# Side-chain changes in a nanobody against a *Fervidicoccus fontis* biotin-binding subunit

The starting design was a 124-residue nanobody (VHH) for which modelling found no reliable placement on its target, the biotin-binding subunit of a carboxyl transferase from *Fervidicoccus fontis* (possibly a single domain of it). All structures and binding effects described here were predicted, not measured, and may be mistaken.

Target sequence: MVVVTSKVPGKIVDILVKDGDEVKKNQVLLKIESMKMIIETRSPKDGKVEKIFVSKGDFVQKDKPLLEIS

Starting design: QVQLQESGGGLVQAGESLRLSCAASGGTSSIGAMGWFRQAPGKEREFVASIEWDDGTVYAMDFVKGRFTISRDNSKNTLYLQMNSLKPEDTAVYYCAAARRESILLYFKDVDYWGQGTQVTVSS

Residues were numbered sequentially along each chain, without an antibody numbering scheme. Each variant was made from, and compared with, the baseline, meaning the best design up to that point.

## T57Q+V58L

The first variant lengthened neighbouring CDR2 residues T57 and V58, neither of which had assignable contacts. It was predicted to be affinity-lowering, and the starting design remained the baseline. The variant had no reliable placement either, so contacts could not explain the loss.

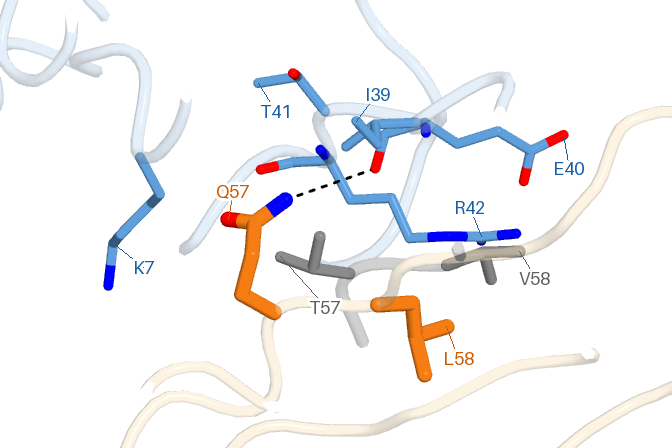
T57Q+V58L with target K7, I39, E40 and R42; in the close-ups, old side chains are gray, new ones orange and target residues blue. Each close-up shows one of several predicted models, with close polar atoms joined by dashes; the discussion ignores those that don't recur across predictions.

## Y59I

This change replaced aromatic Y59 of CDR2, also without a known partner, with a branched aliphatic residue. The target was expected to find the result a looser partner, and the change was dropped. The binding position remained unresolved, leaving the cause unclear.

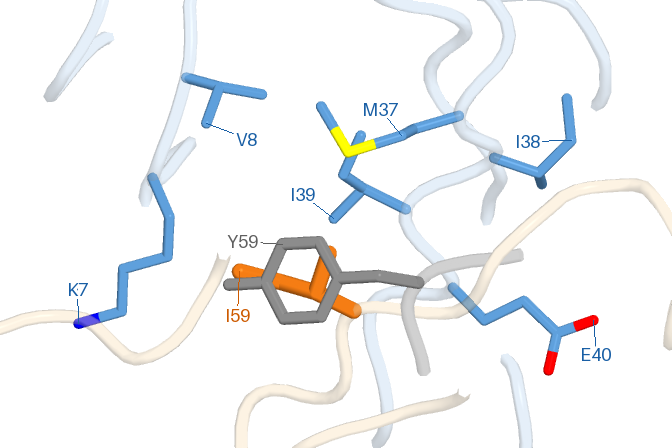
Y59I with target K7, V8 and M37 to E40.

## G56A+V58T

In CDR2, still without defined contacts, G56 gained a methyl group and V58 exchanged one for a hydroxyl. The computed result was a gain in affinity, and this variant became the baseline.

A defined complex now emerged. Binder T58 paired backbone to backbone with E40, on a target strand, and made a further hydrogen bond to that residue, while A56 grazed target N26 and R42. The hydroxyl plausibly suited the acidic glutamate and alanine may have stiffened the loop, although their contributions could not be separated here.

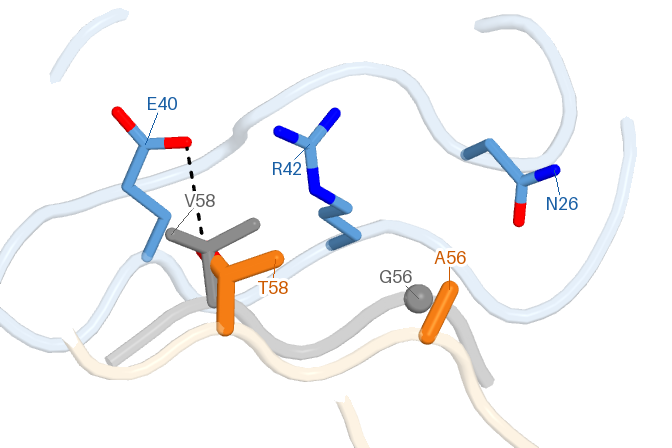
G56A+V58T with target N26, E40 and R42.

## Y107H

Y107 in CDR3, which brushed M35 in a target loop, was changed to the smaller histidine. The variant was predicted to be affinity-enhancing and was carried forward. H107 made no lasting contact with the target, so the benefit had no direct structural explanation. In this new baseline, binder A56 formed a backbone hydrogen bond to target R42.

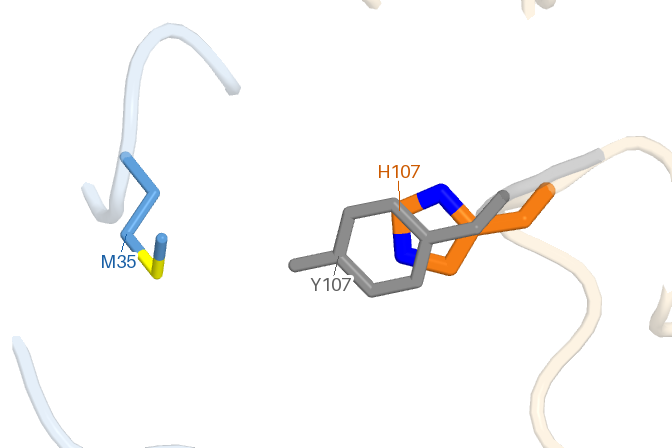
Y107H with target M35.

## D55E+A56G+L106A

Binder D55 formed a salt bridge with target K7, A56 bonded to R42, and L106 in CDR3 rested against target M37. With the acid lengthened and the other two residues trimmed, the nanobody was modelled as a far looser partner and was rejected. It no longer docked convincingly. Altered salt-bridge geometry, a floppier loop or lost hydrophobic contact could each have contributed.

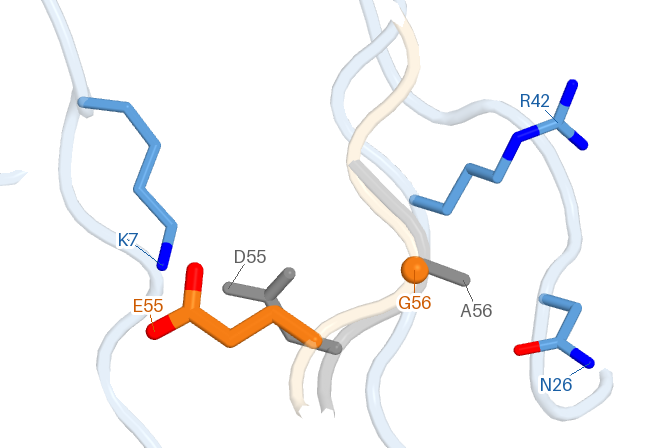
D55E and A56G, laid onto the earlier design's pose, with target K7, N26 and R42.

## A56G+T58V

This variant restored the original residues at A56 and T58, the partners of target R42 and E40, while retaining H107. The prediction was a loss in affinity, so the baseline stood.

V58 kept the backbone pairing with E40 and lay against E40 and R42, but the additional hydrogen bond disappeared. G56 only skimmed N26, E40 and R42. Nonpolar contact apparently did not make up for hydrogen bonding on this charged patch.

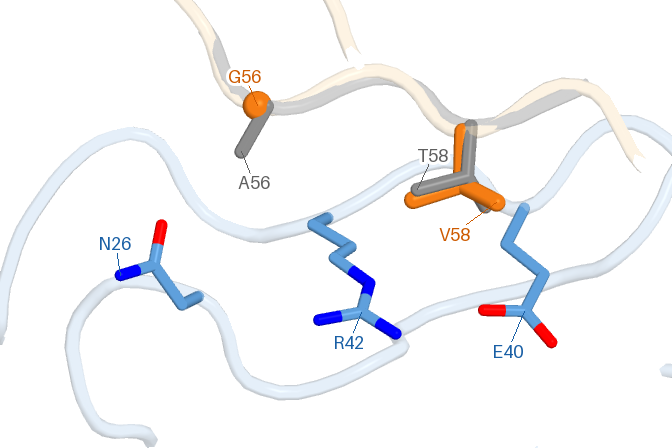
A56G+T58V with target N26, E40 and R42.

## T58V+H107F

T58, bonded to target E40, again became valine, while H107, which had no stable partner, became phenylalanine. The pair was computed to be affinity-lowering and was discarded.

V58 preserved the backbone pairing and leaned on E40, but the extra hydrogen bond was lost, as was the bond from binder A56 to target R42. F107 found no lasting contact. This again suggested a role for the threonine hydroxyl, without excluding an effect at position 107.

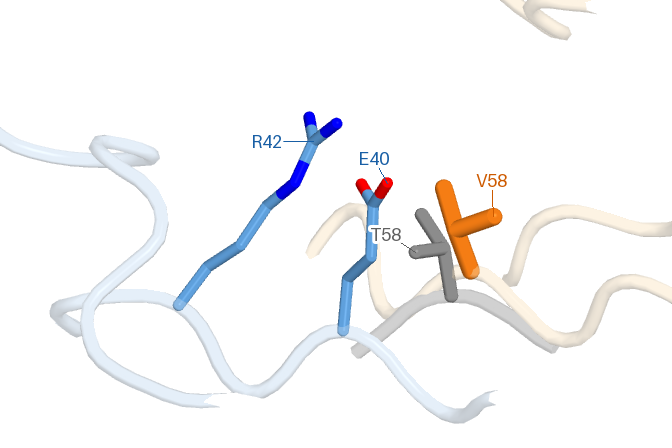
T58V with target E40 and R42.

## T57R+T58K+Y59F

Binder T57 lay against target K7, T58 bonded to E40, and Y59 packed against I39. With two basic residues introduced and the tyrosine hydroxyl removed, the target was expected to find the nanobody a much looser partner, and the variant was set aside. No credible complex was obtained. Added positive charge near target K7 and R42 was one possible cause.

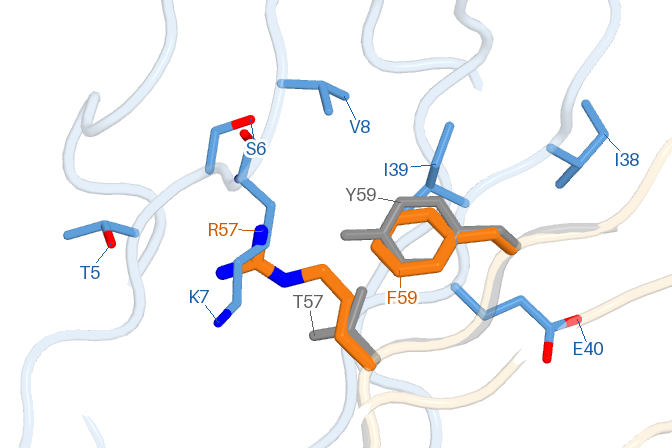
T57R and Y59F, laid onto the earlier design's pose, with target T5 to V8 and I38 to E40.

## E52L

E52 in CDR2 both packed against target K7 and formed a salt bridge with it. Changing it to leucine gave a large computed loss in affinity, and the baseline was kept. The nanobody lost its defined placement, suggesting that in this background it depended on the charge pair.

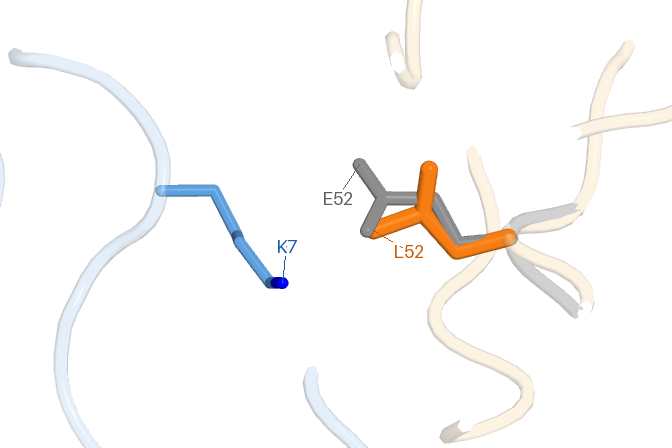
E52L, laid onto the earlier design's pose, with target K7.

## A56K+Y59F+L106G

These changes affected the binder residues contacting target R42, I39 and M37, respectively. The variant was predicted to be strongly affinity-lowering and was not retained. Its position on the target was uncertain. Lysine may have been repelled by R42, and glycine left no side chain to cover M37, but neither effect was isolated.

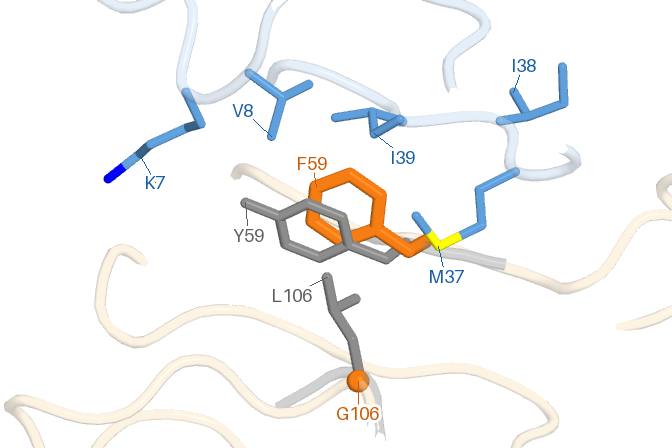
Y59F and L106G, laid onto the earlier design's pose, with target K7, V8 and M37 to I39.

## A56G+T58V+V111A

The reversion of A56 and T58, partners of target R42 and E40, was combined with shortening V111, a CDR3 residue with no persistent target contact. The result was modelled as a looser partner and was dropped. It lacked a dependable placement, unlike the reversion alone, hinting that V111 supported the loop indirectly.

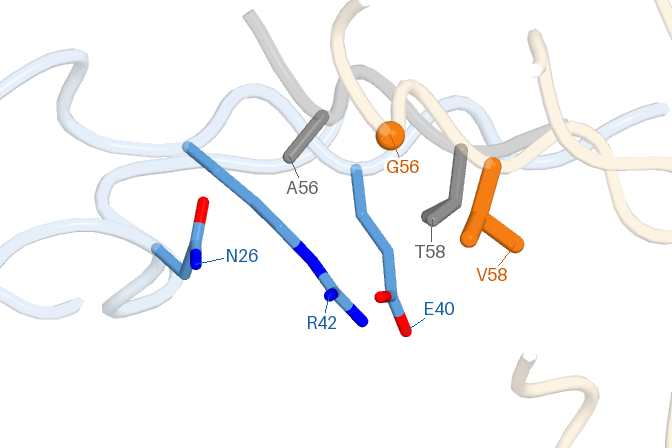
A56G and T58V with target N26, E40 and R42.

## D55Q+T58K+L106I

This variant neutralised D55, the salt-bridge partner of target K7, replaced T58 at E40 with lysine, and moved the branch point of L106 against M37. A large loss in affinity was predicted, and the baseline was unchanged. No settled complex formed, so any attraction between the new lysine and E40 seemed insufficient to offset the other effects.

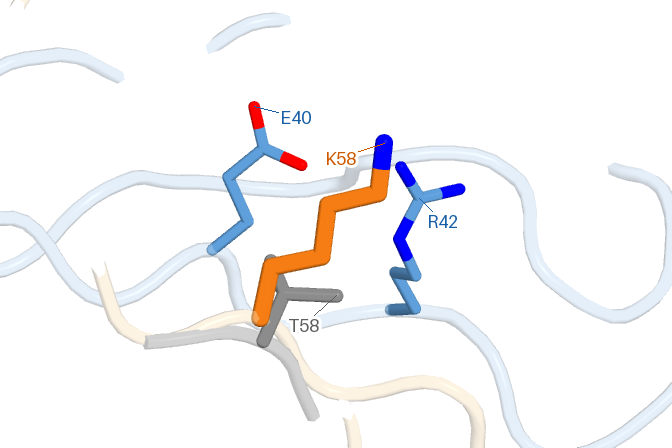
T58K with target E40 and R42.

## T57I+T58F+L106I

T57 and T58, which met target K7 and E40, became hydrophobic, and L106, against M37, became isoleucine. The combination was computed to be sharply affinity-lowering and was rejected. It could not be placed reliably. A bulky ring without a hydroxyl was plausibly a poor match for E40, though the other changes may have shared the blame.

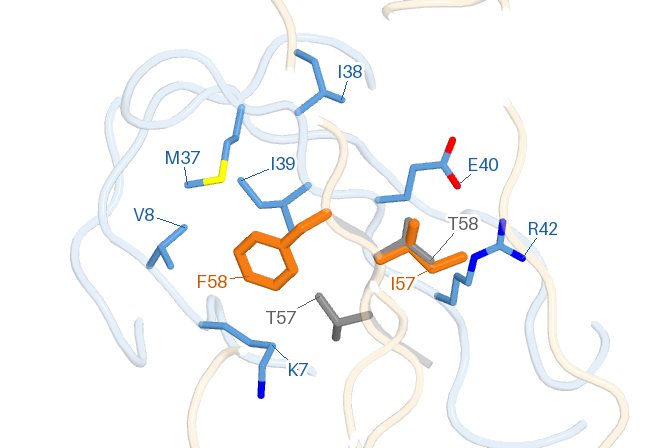
T57I and T58F with target K7, V8, M37 to E40 and R42.

## A56G+T58V+D110L

A56 and T58 were again reverted at target R42 and E40, this time alongside leucine in place of D110, a CDR3 residue without a steady target partner. The target was expected to find this a far looser partner, and it was discarded. The binding mode became indeterminate. Since the reversion alone had cost less, D110 may have helped to shape CDR3.

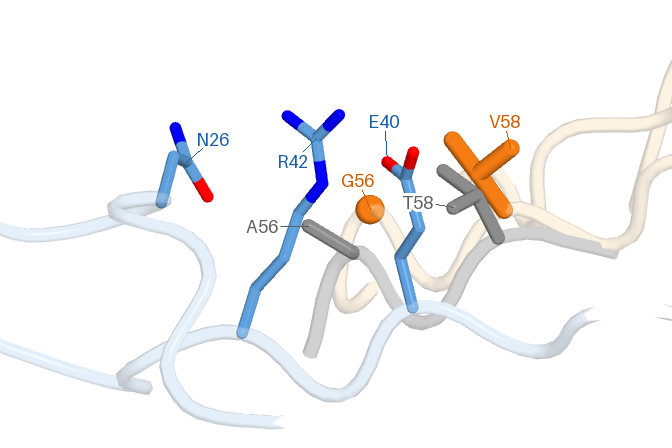
A56G and T58V with target N26, E40 and R42.

## D55L+A56V+T58Y

Larger, less polar residues replaced D55, A56 and T58, which bonded to target K7, R42 and E40. The modelled outcome was a large loss in affinity, and the baseline held. No trustworthy complex remained. Leucine could not form the salt bridge, and the added bulk may have disturbed the close approach of the backbones.

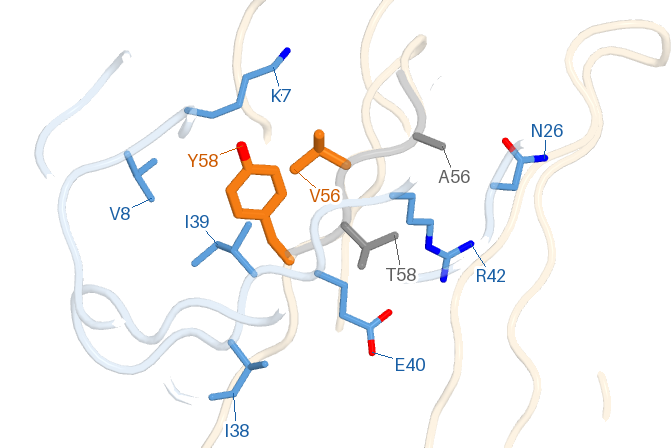
A56V and T58Y with target K7, V8, N26, I38 to E40 and R42.

## T57S+Y59Q+L106V

Binder T57, Y59 and L106, packed against target K7, I39 and M37, were each made smaller. The variant was predicted to be strongly affinity-lowering and was abandoned. Its docking was unresolved. Exchanging the aromatic ring for a polar amide probably covered I39 poorly, although the three changes could not be disentangled.

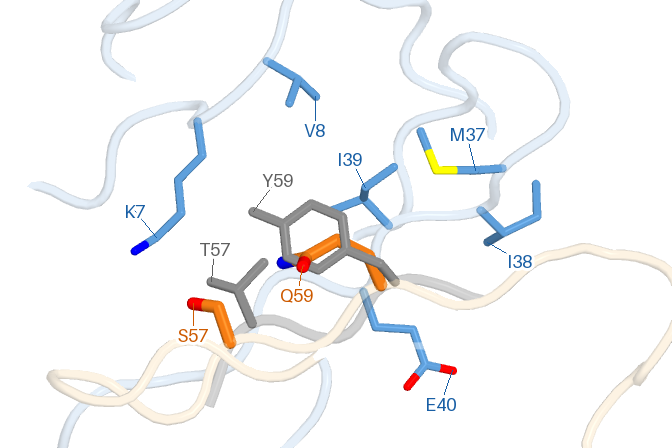
T57S and Y59Q with target K7, V8 and M37 to E40.

## E52G

This change removed the side chain of E52, which packed and paired with target K7. The nanobody was modelled as a much looser partner, so E52 was kept. There was again no reliable placement, consistent with glycine supplying neither charge nor packing surface for the lysine.

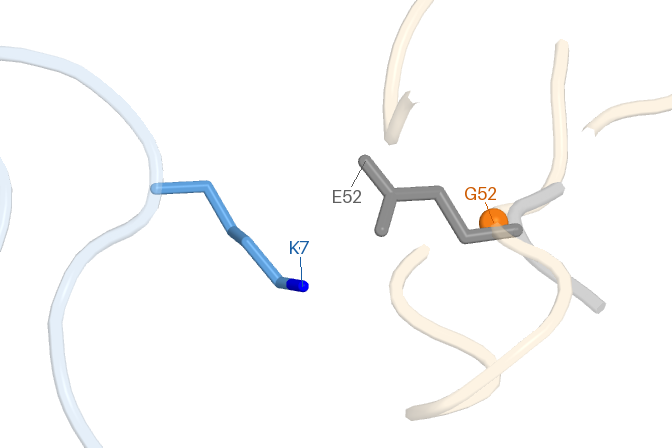
E52G, laid onto the earlier design's pose, with target K7.

## E52L+Y59F+L106V

Leucine replaced E52 at target K7, phenylalanine replaced Y59 at I39, and valine replaced L106 at M37. Together they gave a large predicted gain in affinity, and the variant became the baseline.

L52 packed against K7 without a salt bridge, V106 retained contact with M37, and F59 now reached K7 and M37 as well as I39. Binder framework residue M61 gained contact with target K36, while T57 lost its contact with K7.

Each change had previously appeared in a variant predicted to be much weaker, E52L on its own. The benefit therefore seemed to depend on the combination. Possibly L52 and F59 formed a shared nonpolar surface against the hydrocarbon stem of K7, leaving D55 to satisfy its charge.

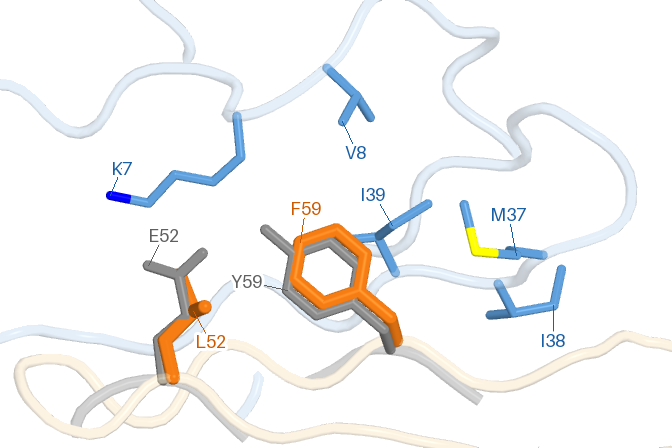
E52L and Y59F with target K7, V8 and M37 to I39.

## D55I+V106W

Isoleucine replaced D55, the salt-bridge partner of target K7, and tryptophan replaced V106 against M37. The variant was computed to be strongly affinity-lowering and was not adopted. The defined complex was lost, perhaps because K7 was left without an acidic partner, because tryptophan crowded M37, or both.

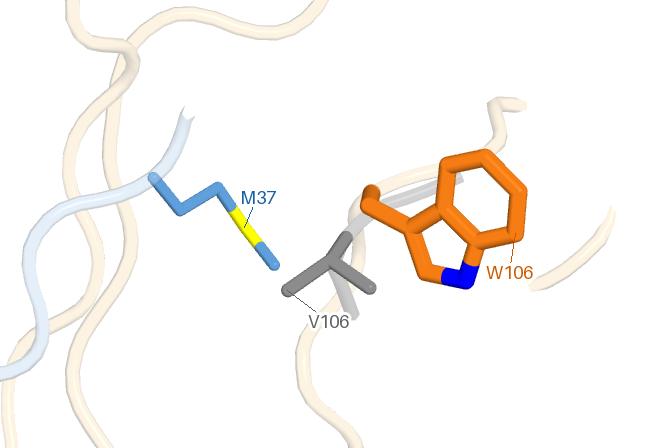
V106W with target M37.

## The final design and what the target favored

The best design overall carried E52L+G56A+V58T+Y59F+L106V+Y107H. It was predicted to bind far better than the starting design, with moderate confidence in the modelled interface.

Final design: QVQLQESGGGLVQAGESLRLSCAASGGTSSIGAMGWFRQAPGKEREFVASILWDDATTFAMDFVKGRFTISRDNSKNTLYLQMNSLKPEDTAVYYCAAARRESILVHFKDVDYWGQGTQVTVSS

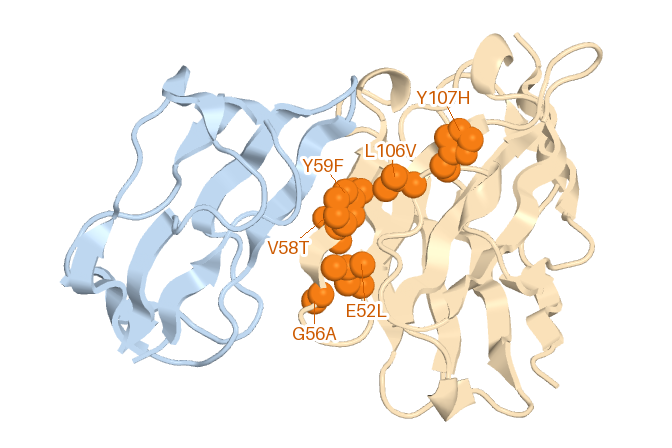
The whole final complex, with the target pale blue, the binder pale orange and side chains that differ from the start as orange spheres.

The predictions favored a binder running along the target's backbone, with binder T58, A60 and D62 pairing with target E40, I38 and K36. Threonine suited position 58, adding a further hydrogen bond to E40, and a small alanine suited position 56, whose backbone bonded to R42. Framework D62 also sat near target E33, a like-charge pairing that no variant tested.

Around target M37 and I39, the predictions favored hydrophobic cover: an aromatic ring at binder position 59, a modest aliphatic residue at 106, and framework F47 and M61 against M37. Target K7 was best served by aspartate at 55 together with packing from L52 and F59. Leucine at 52 was favored only in company with F59 and V106; otherwise glutamate was preferred. Histidine was favored over tyrosine at 107, for no evident structural reason.

The predictions argued against replacing D55, placing basic or bulky residues at 56 to 58, removing the ring at 59, and using very small or very large residues at 106. Most of these warnings came from combined changes, so they applied more firmly to the combinations than to any single substitution.